Minibinder design against a HepT family RNase toxin

The target was the type VII toxin-antitoxin system HepT family RNase toxin from Gammaproteobacteria.

Target sequence: MILAEKLESLRKCVRRLEEKRAASIAELRADQDRQDILTLNLTRAVQLCVDMATHMLTTTEEPAPATMGEAFDGLAHLGLIDSTLQTQLKAAVGFRNVAIHNYQ

Starting binder sequence: NKKDAILKYIFNLKDKKIKGIESSEDGSYIVAVRPPTDDEELIEALVKVADLVDNGASKEEIEKAQDKVFELIEKQ

Computed backbone of the complex, before any changes:
Amino acid sequence: MILAEKLESLRKCVRRLEEKRAASIAELRADQDRQDILTLNLTRAVQLCVDMATHMLTTTEEPAPATMGEAFDGLAHLGLIDSTLQTQLKAAVGFRNVAIHNYQ
Amino acid sequence: NKKDAILKYIFNLKDKKIKGIESSEDGSYIVAVRPPTDDEELIEALVKVADLVDNGASKEEIEKAQDKVFELIEKQ
Repeated sequence: MILAEKLESLRKCVRRLEEKRAASIAELRADQDRQDILTLNLTRAVQLCVDMATHMLTTTEEPAPATMGEAFDGLAHLGLIDSTLQTQLKAAVGFRNVAIHNYQ
Repeated sequence: NKKDAILKYIFNLKDKKIKGIESSEDGSYIVAVRPPTDDEELIEALVKVADLVDNGASKEEIEKAQDKVFELIEKQ
């Protein structure tokens, strides 16, 4: 139930990203509302992935993750995701952190 | 500038498949949000930022790692 609600929220974020993508970088640079929508939905999608991973770990013997990256480390340790996906998800967290601190 | 680099990253994300968490037949969920590049150097730089923030690194260390990310995005 909780995972299903988060998954649906994540799917909505992905749909918004698809709907609001710009045809060119020039169009994106010129449209502040689109910039805000894309940035918000991307950072929210990453957070939702972390939240879902954390929730999945609560039903296992893995310790509760203390950080966003540890949520994905736990999934990889259980074999639920491979090391390539683990690295990609941690990179997504890195971008979220870059965006949150520097978007204005 | 930093905002422009962020916008370039977001723009290029649309050129790659974005996958969210997927349910599986055993009731588990698979998490996949794909970065916009196969550039291993950029991926490592982003992971470095995530690790530094997670571990409570100094503002100076985090900013240095973020500057590396911006440099790599601009090379694209």

All structures here were computed, and every binding outcome is a prediction from those models rather than a measurement.

The first candidate changed binder glutamine 66 to arginine. Gln66 had rested against target Val98 and hydrogen-bonded to Asn102. The substitution appeared inconsequential for predicted binding, and the starting design remained the parent. Arg66 kept Val98, reached His101 and bonded to Asn97 instead, so one polar contact may simply have replaced another.

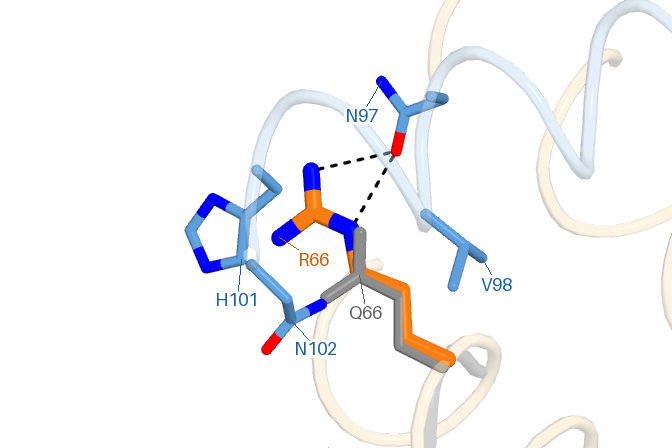
Binder glutamine 66 to arginine near target Asn97, Val98, His101 and Asn102, with the old side chain gray, the new one orange and target residues blue. In every panel, a dashed line is a polar contact in that particular model; some don't hold up in repeat predictions, and the text doesn't count them.

The next candidate combined phenylalanine 11 to tyrosine, in the binder's first helix, with isoleucine 21 to valine, in a loop. Phe11 had lain against target Ser24 and Ile25, and Ile21 against Cys49 and Met52. In this variant, the binder's modelled hold on the target was stronger, and it became the parent. Tyr11 kept the same partners, Val21 met target Leu7 instead, and binder Val33 gained target Ala45. The smaller loop residue may have let the binder settle better, but neither substitution was tested alone.

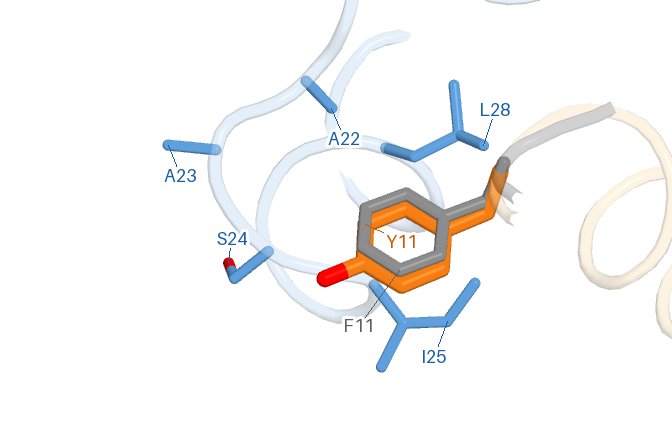
Binder phenylalanine 11 to tyrosine beside target Ser24, Ile25 and Leu28.

Binder lysine 14 to serine was paired with valine 33 to glycine. Lys14 had touched target Arg21, with a backbone hydrogen bond, while Val33 in the second helix had contacted Ala45 and Val46. For this binder, the pair was predicted to hinder binding severely and was dropped. Ser14 kept only the backbone bond, and Gly33 just grazed target Cys49. Lost packing was a likely cause, and glycine may also have loosened the helix.

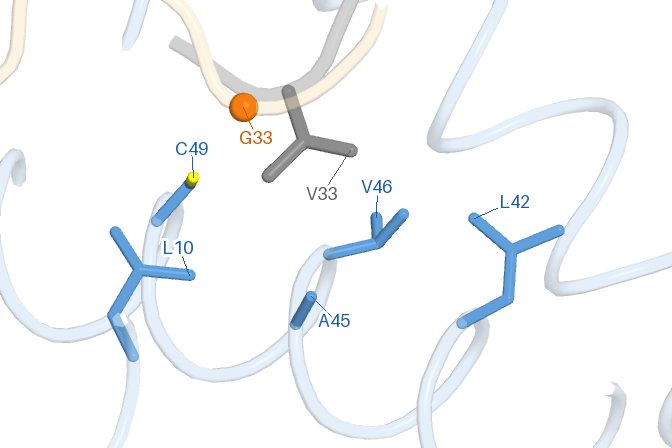
Binder valine 33 to glycine near target Ala45, Val46 and Cys49.

Another candidate carried binder tyrosine 9 to phenylalanine and aspartate 54 to serine. Tyr9 had leaned on target Phe95, and Asp54 in the third helix had hydrogen-bonded to Thr67 and the Gly69 backbone. Under this variant, interaction with the target was predicted to be disfavoured, so the parent stayed. Phe9 retained Phe95, and Ser54 held Thr67 but lost Gly69. The cost could have come from either that bond or the missing tyrosine hydroxyl.

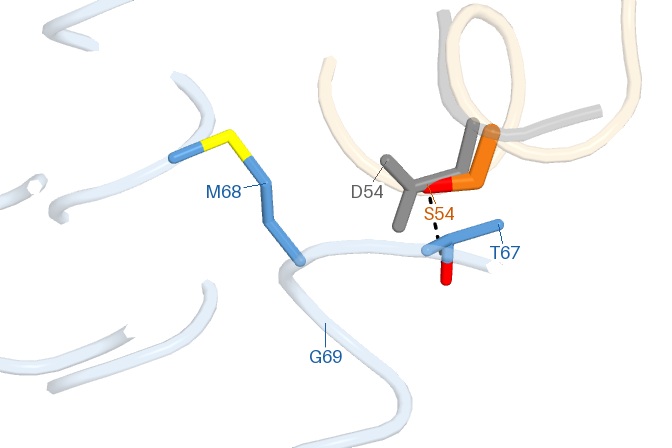
Binder aspartate 54 to serine beside target Thr67, Met68 and Gly69.

Binder aspartate 15 to tyrosine came with tyrosine 29 to leucine. Asp15 had only brushed target Arg21, and Tyr29 had contacted target Leu7. For computed binding, the pair was neutral and was not kept. Tyr15 gained target Leu17 and Glu18, while Leu29 merely skimmed Met52 and Met56, so a gain may have offset a loss.

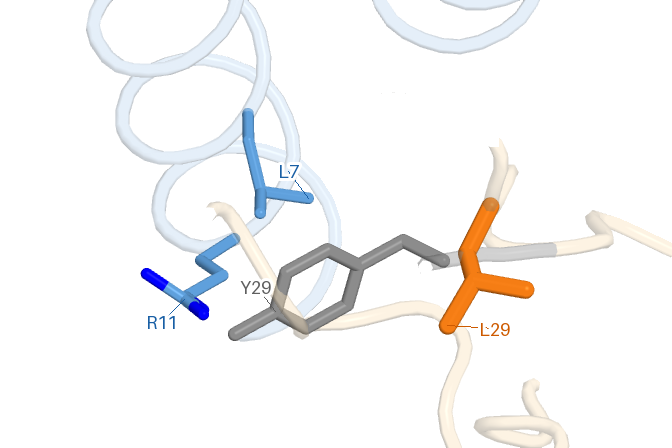
Binder tyrosine 29 to leucine near target Leu7 and Arg11.

Binder aspartate 54 to phenylalanine was tried alone, replacing the residue bonded to target Thr67 and Gly69. It appeared highly detrimental to predicted binding and was discarded. The ring pressed against target Thr67, Met68, Gly69 and Val93, but the hydrogen bonds there were gone. A bulky nonpolar group probably fitted poorly against these polar groups, despite its wider contact.

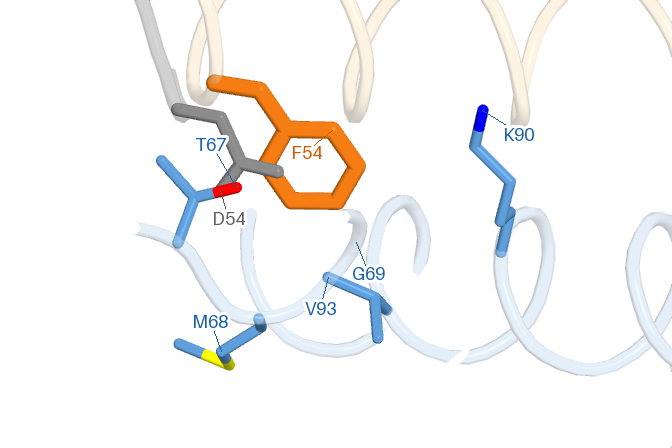
Binder aspartate 54 to phenylalanine among target Thr67, Met68, Gly69 and Val93.

The following candidate changed binder aspartate 4 to glutamine and leucine 46 to glutamine. Asp4 had formed a salt bridge with target Arg29, and Leu46 in the third helix had sat against Ala91 and Phe95. In this variant, the binder's predicted hold was weaker, and the parent was retained. Gln4 hardly reached Arg29, while Gln46 bonded to the Ala91 backbone but left Phe95. Losing either the charge pair or the hydrophobic contact could have been responsible.

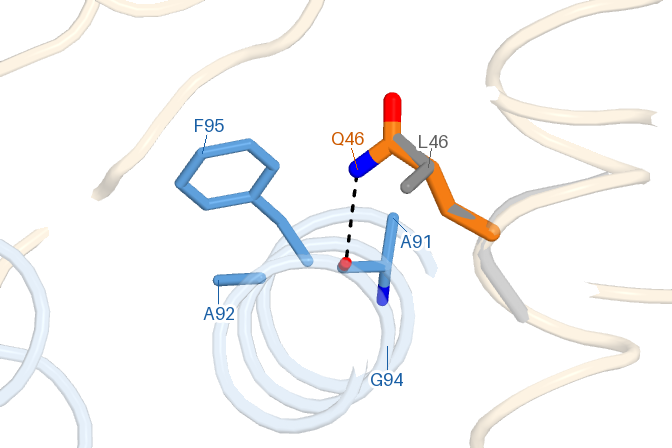
Binder leucine 46 to glutamine beside target Ala91 and Phe95.

Binder aspartate 4 to glutamate lengthened the side chain paired with target Arg29. For this binder, it was predicted to be binding-neutral and was not adopted. Glu4 preserved the salt bridge, suggesting that either acid could reach the arginine.

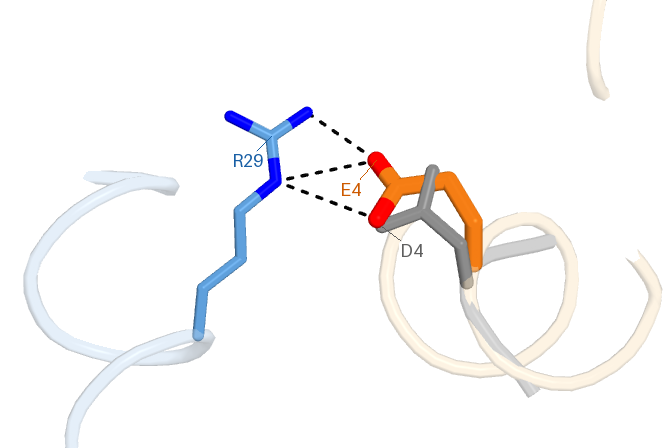
Binder aspartate 4 to glutamate opposite target Arg29.

Next came binder isoleucine 30 to leucine with glutamine 66 to glutamate. Ile30 in the second helix had scarcely touched target Leu80, Ile81 and Leu85, while Gln66 in the fourth had contacted Val98 and Asn102. Under this variant, the modelled interaction was favoured, and it became the parent. Leu30 nestled against target Cys49 and Leu89, and Glu66 kept its partners while adding a hydrogen bond to His101. Better hydrophobic fit and the added bond were both plausible contributors.

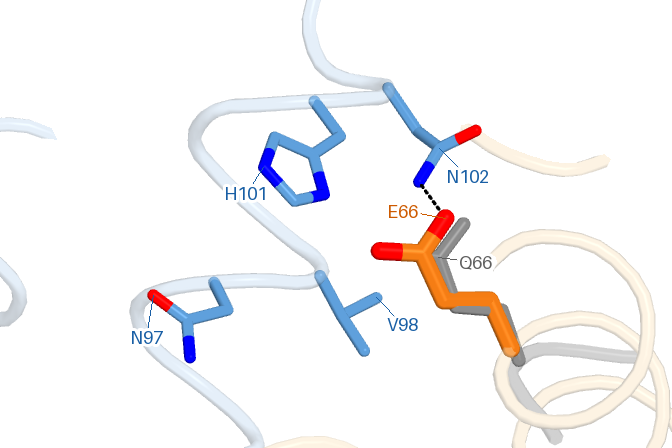
Binder glutamine 66 to glutamate near target Val98, His101 and Asn102.

Binder leucine 7 to alanine was combined with glutamate 22 to aspartate. The leucine had contacted target Leu28 and Gln35, while Glu22, in a loop, had only grazed target Leu7 and Arg11. For predicted binding, the pair was neutral, leaving the parent in place. Ala7 still reached both partners and Asp22 stayed marginal, so neither longer side chain seemed essential.

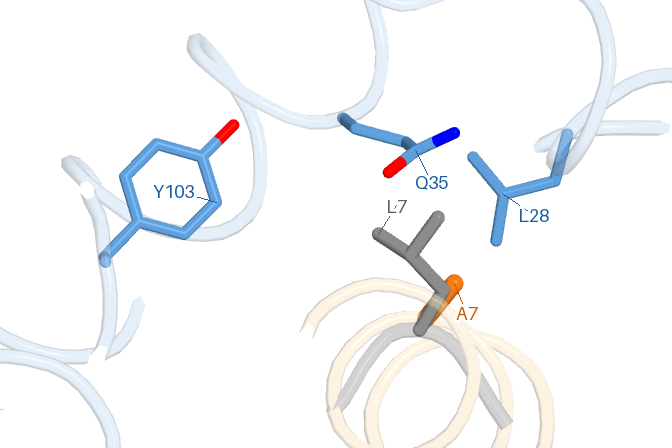
Binder leucine 7 to alanine near target Leu28, Gln35 and Tyr103.

A further candidate joined binder valine 53 to glutamine with aspartate 54 to alanine. Val53 had touched target Asn97, and Asp54 had bonded to Thr67 and Gly69. The pair appeared inconsequential for computed binding and was set aside. Gln53 made only glancing contact, and Ala54 touched Thr67 without hydrogen bonds. Those bonds therefore looked dispensable here, suggesting that phenylalanine had suffered from its bulk and that the earlier serine variant's loss may have involved position 9.

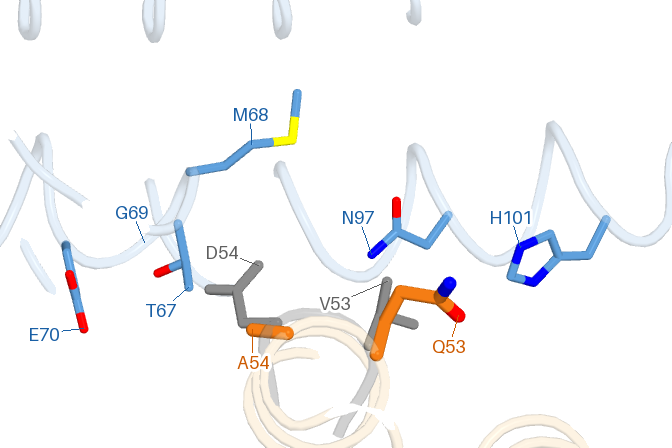
Binder valine 53 to glutamine and aspartate 54 to alanine near target Thr67, Gly69, Asn97 and His101.

Binder leucine 13 to tryptophan altered a first-helix residue that, in the parent, only brushed target Arg21. In this variant, the binder's predicted hold was stronger, and it became the parent. Trp13 lay against target Leu17 and Leu42, and binder Ser24 gained target Leu3 and Leu7. The large ring probably covered hydrophobic surface that leucine had left unfilled.

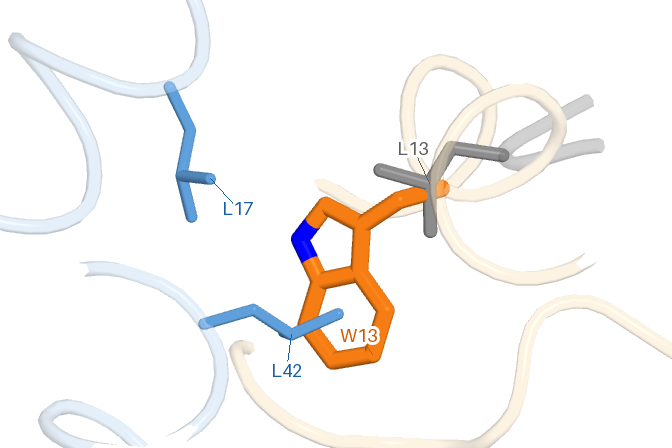
Binder leucine 13 to tryptophan beside target Leu17 and Leu42.

Binder leucine 30 to isoleucine was then paired with alanine 50 to glycine. Leu30 had fitted against target Cys49, Phe72 and Leu89, and Ala50 against Val93. For this binder, the pair was predicted to hinder binding greatly and was dropped. Both new residues made only faint contact, and binder Ser24 lost its partners. Packing had seemingly loosened at both sites.

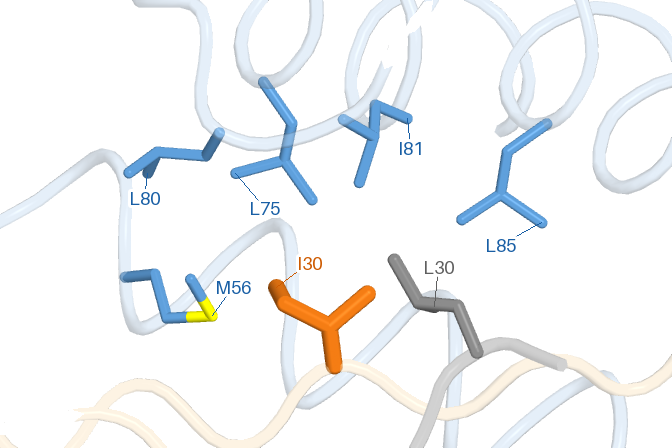
Binder leucine 30 to isoleucine near target Leu75, Ile81 and Leu85, with the old binder laid onto the new pose.

Binder leucine 30 to isoleucine was also tried alone, again replacing the contact with target Cys49, Phe72 and Leu89. Under this variant, the computed interaction was strongly disfavoured, and the parent stood. Ile30 merely skimmed target Ile81, and binder Ser24 and Tyr29 lost contacts. This substitution was thus enough for a large loss without the glycine. Isoleucine branches closer to the backbone and probably could not follow leucine into the pocket.

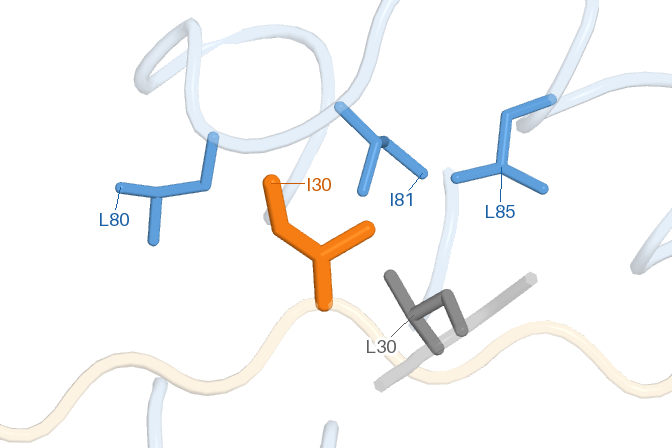
Binder leucine 30 to isoleucine near target Leu80, Ile81 and Leu85, with the old binder laid onto the new pose.

Two binder loop residues changed together, isoleucine 18 to methionine and arginine 34 to histidine. Ile18 had contacted target Leu10, Arg11 and Val14, and Arg34 had lain along Leu85 and Gln88. For predicted binding, the pair was highly detrimental and was not kept. Met18 retained only Val14 and His34 only Gln88, so poorer coverage at either site could have explained the loss.

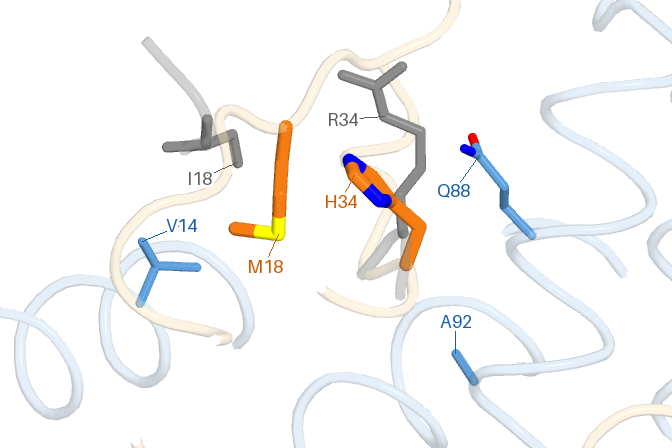
Binder isoleucine 18 to methionine and arginine 34 to histidine near target Val14, Gln88 and Ala92, with the old binder laid onto the new pose.

Binder lysine 3 to histidine accompanied leucine 46 to isoleucine. Lys3 had hydrogen-bonded to target Gln32 and Gln35 and touched Tyr103, while Leu46 had contacted Ala91 and Phe95. The pair appeared very detrimental to modelled binding, and the parent stayed. His3 lost Gln32, whereas Ile46 kept its partners and added Gly94. Histidine's shorter reach or isoleucine's branching may have mattered, but the contacts did not clearly explain so large a loss.

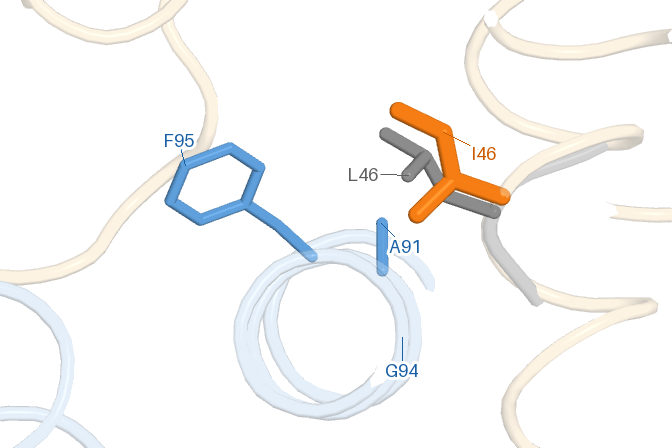
Binder leucine 46 to isoleucine beside target Ala91, Gly94 and Phe95.

The best design was the parent carrying Tyr11, Trp13, Val21, Leu30 and Glu66. It was predicted to bind far better than the starting design, with a confidently modelled interface.

Final binder sequence: NKKDAILKYIYNWKDKKIKGVESSEDGSYLVAVRPPTDDEELIEALVKVADLVDNGASKEEIEKAEDKVFELIEKQ

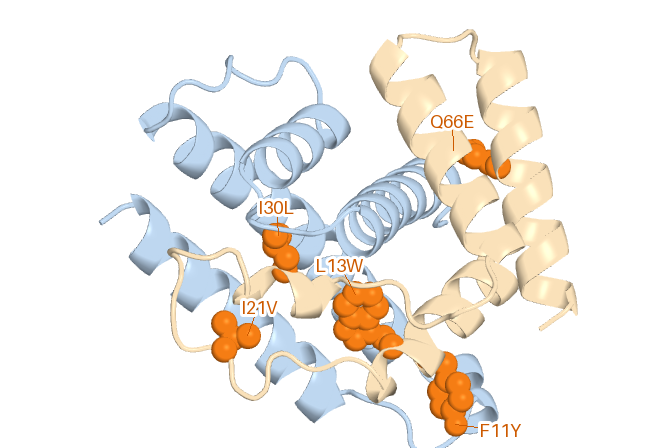
The final complex, with the target pale blue, the binder pale orange and side chains that differ from the start as orange spheres.

The predictions favoured a binder that closely fitted the target's hydrophobic surfaces. The clearest preferences were leucine at binder position 30, against target Cys49, Phe72 and Leu89, and tryptophan at 13, against target Leu17 and Leu42. Paired substitutions gave less certain support for binder Tyr9, Tyr11, Ile18, Val21, Val33, Arg34 and Leu46. Among polar contacts, they suggested a lysine at 3 for target Gln32 and Gln35, either acid at 4 for target Arg29, and glutamate at 66 for target His101 and Asn102. Alanine seemed tolerated at binder positions 7 and 54. The predictions argued against isoleucine at 30 and a bulky ring at 54 and, more tentatively, against glycine at 33 or a polar residue at 46.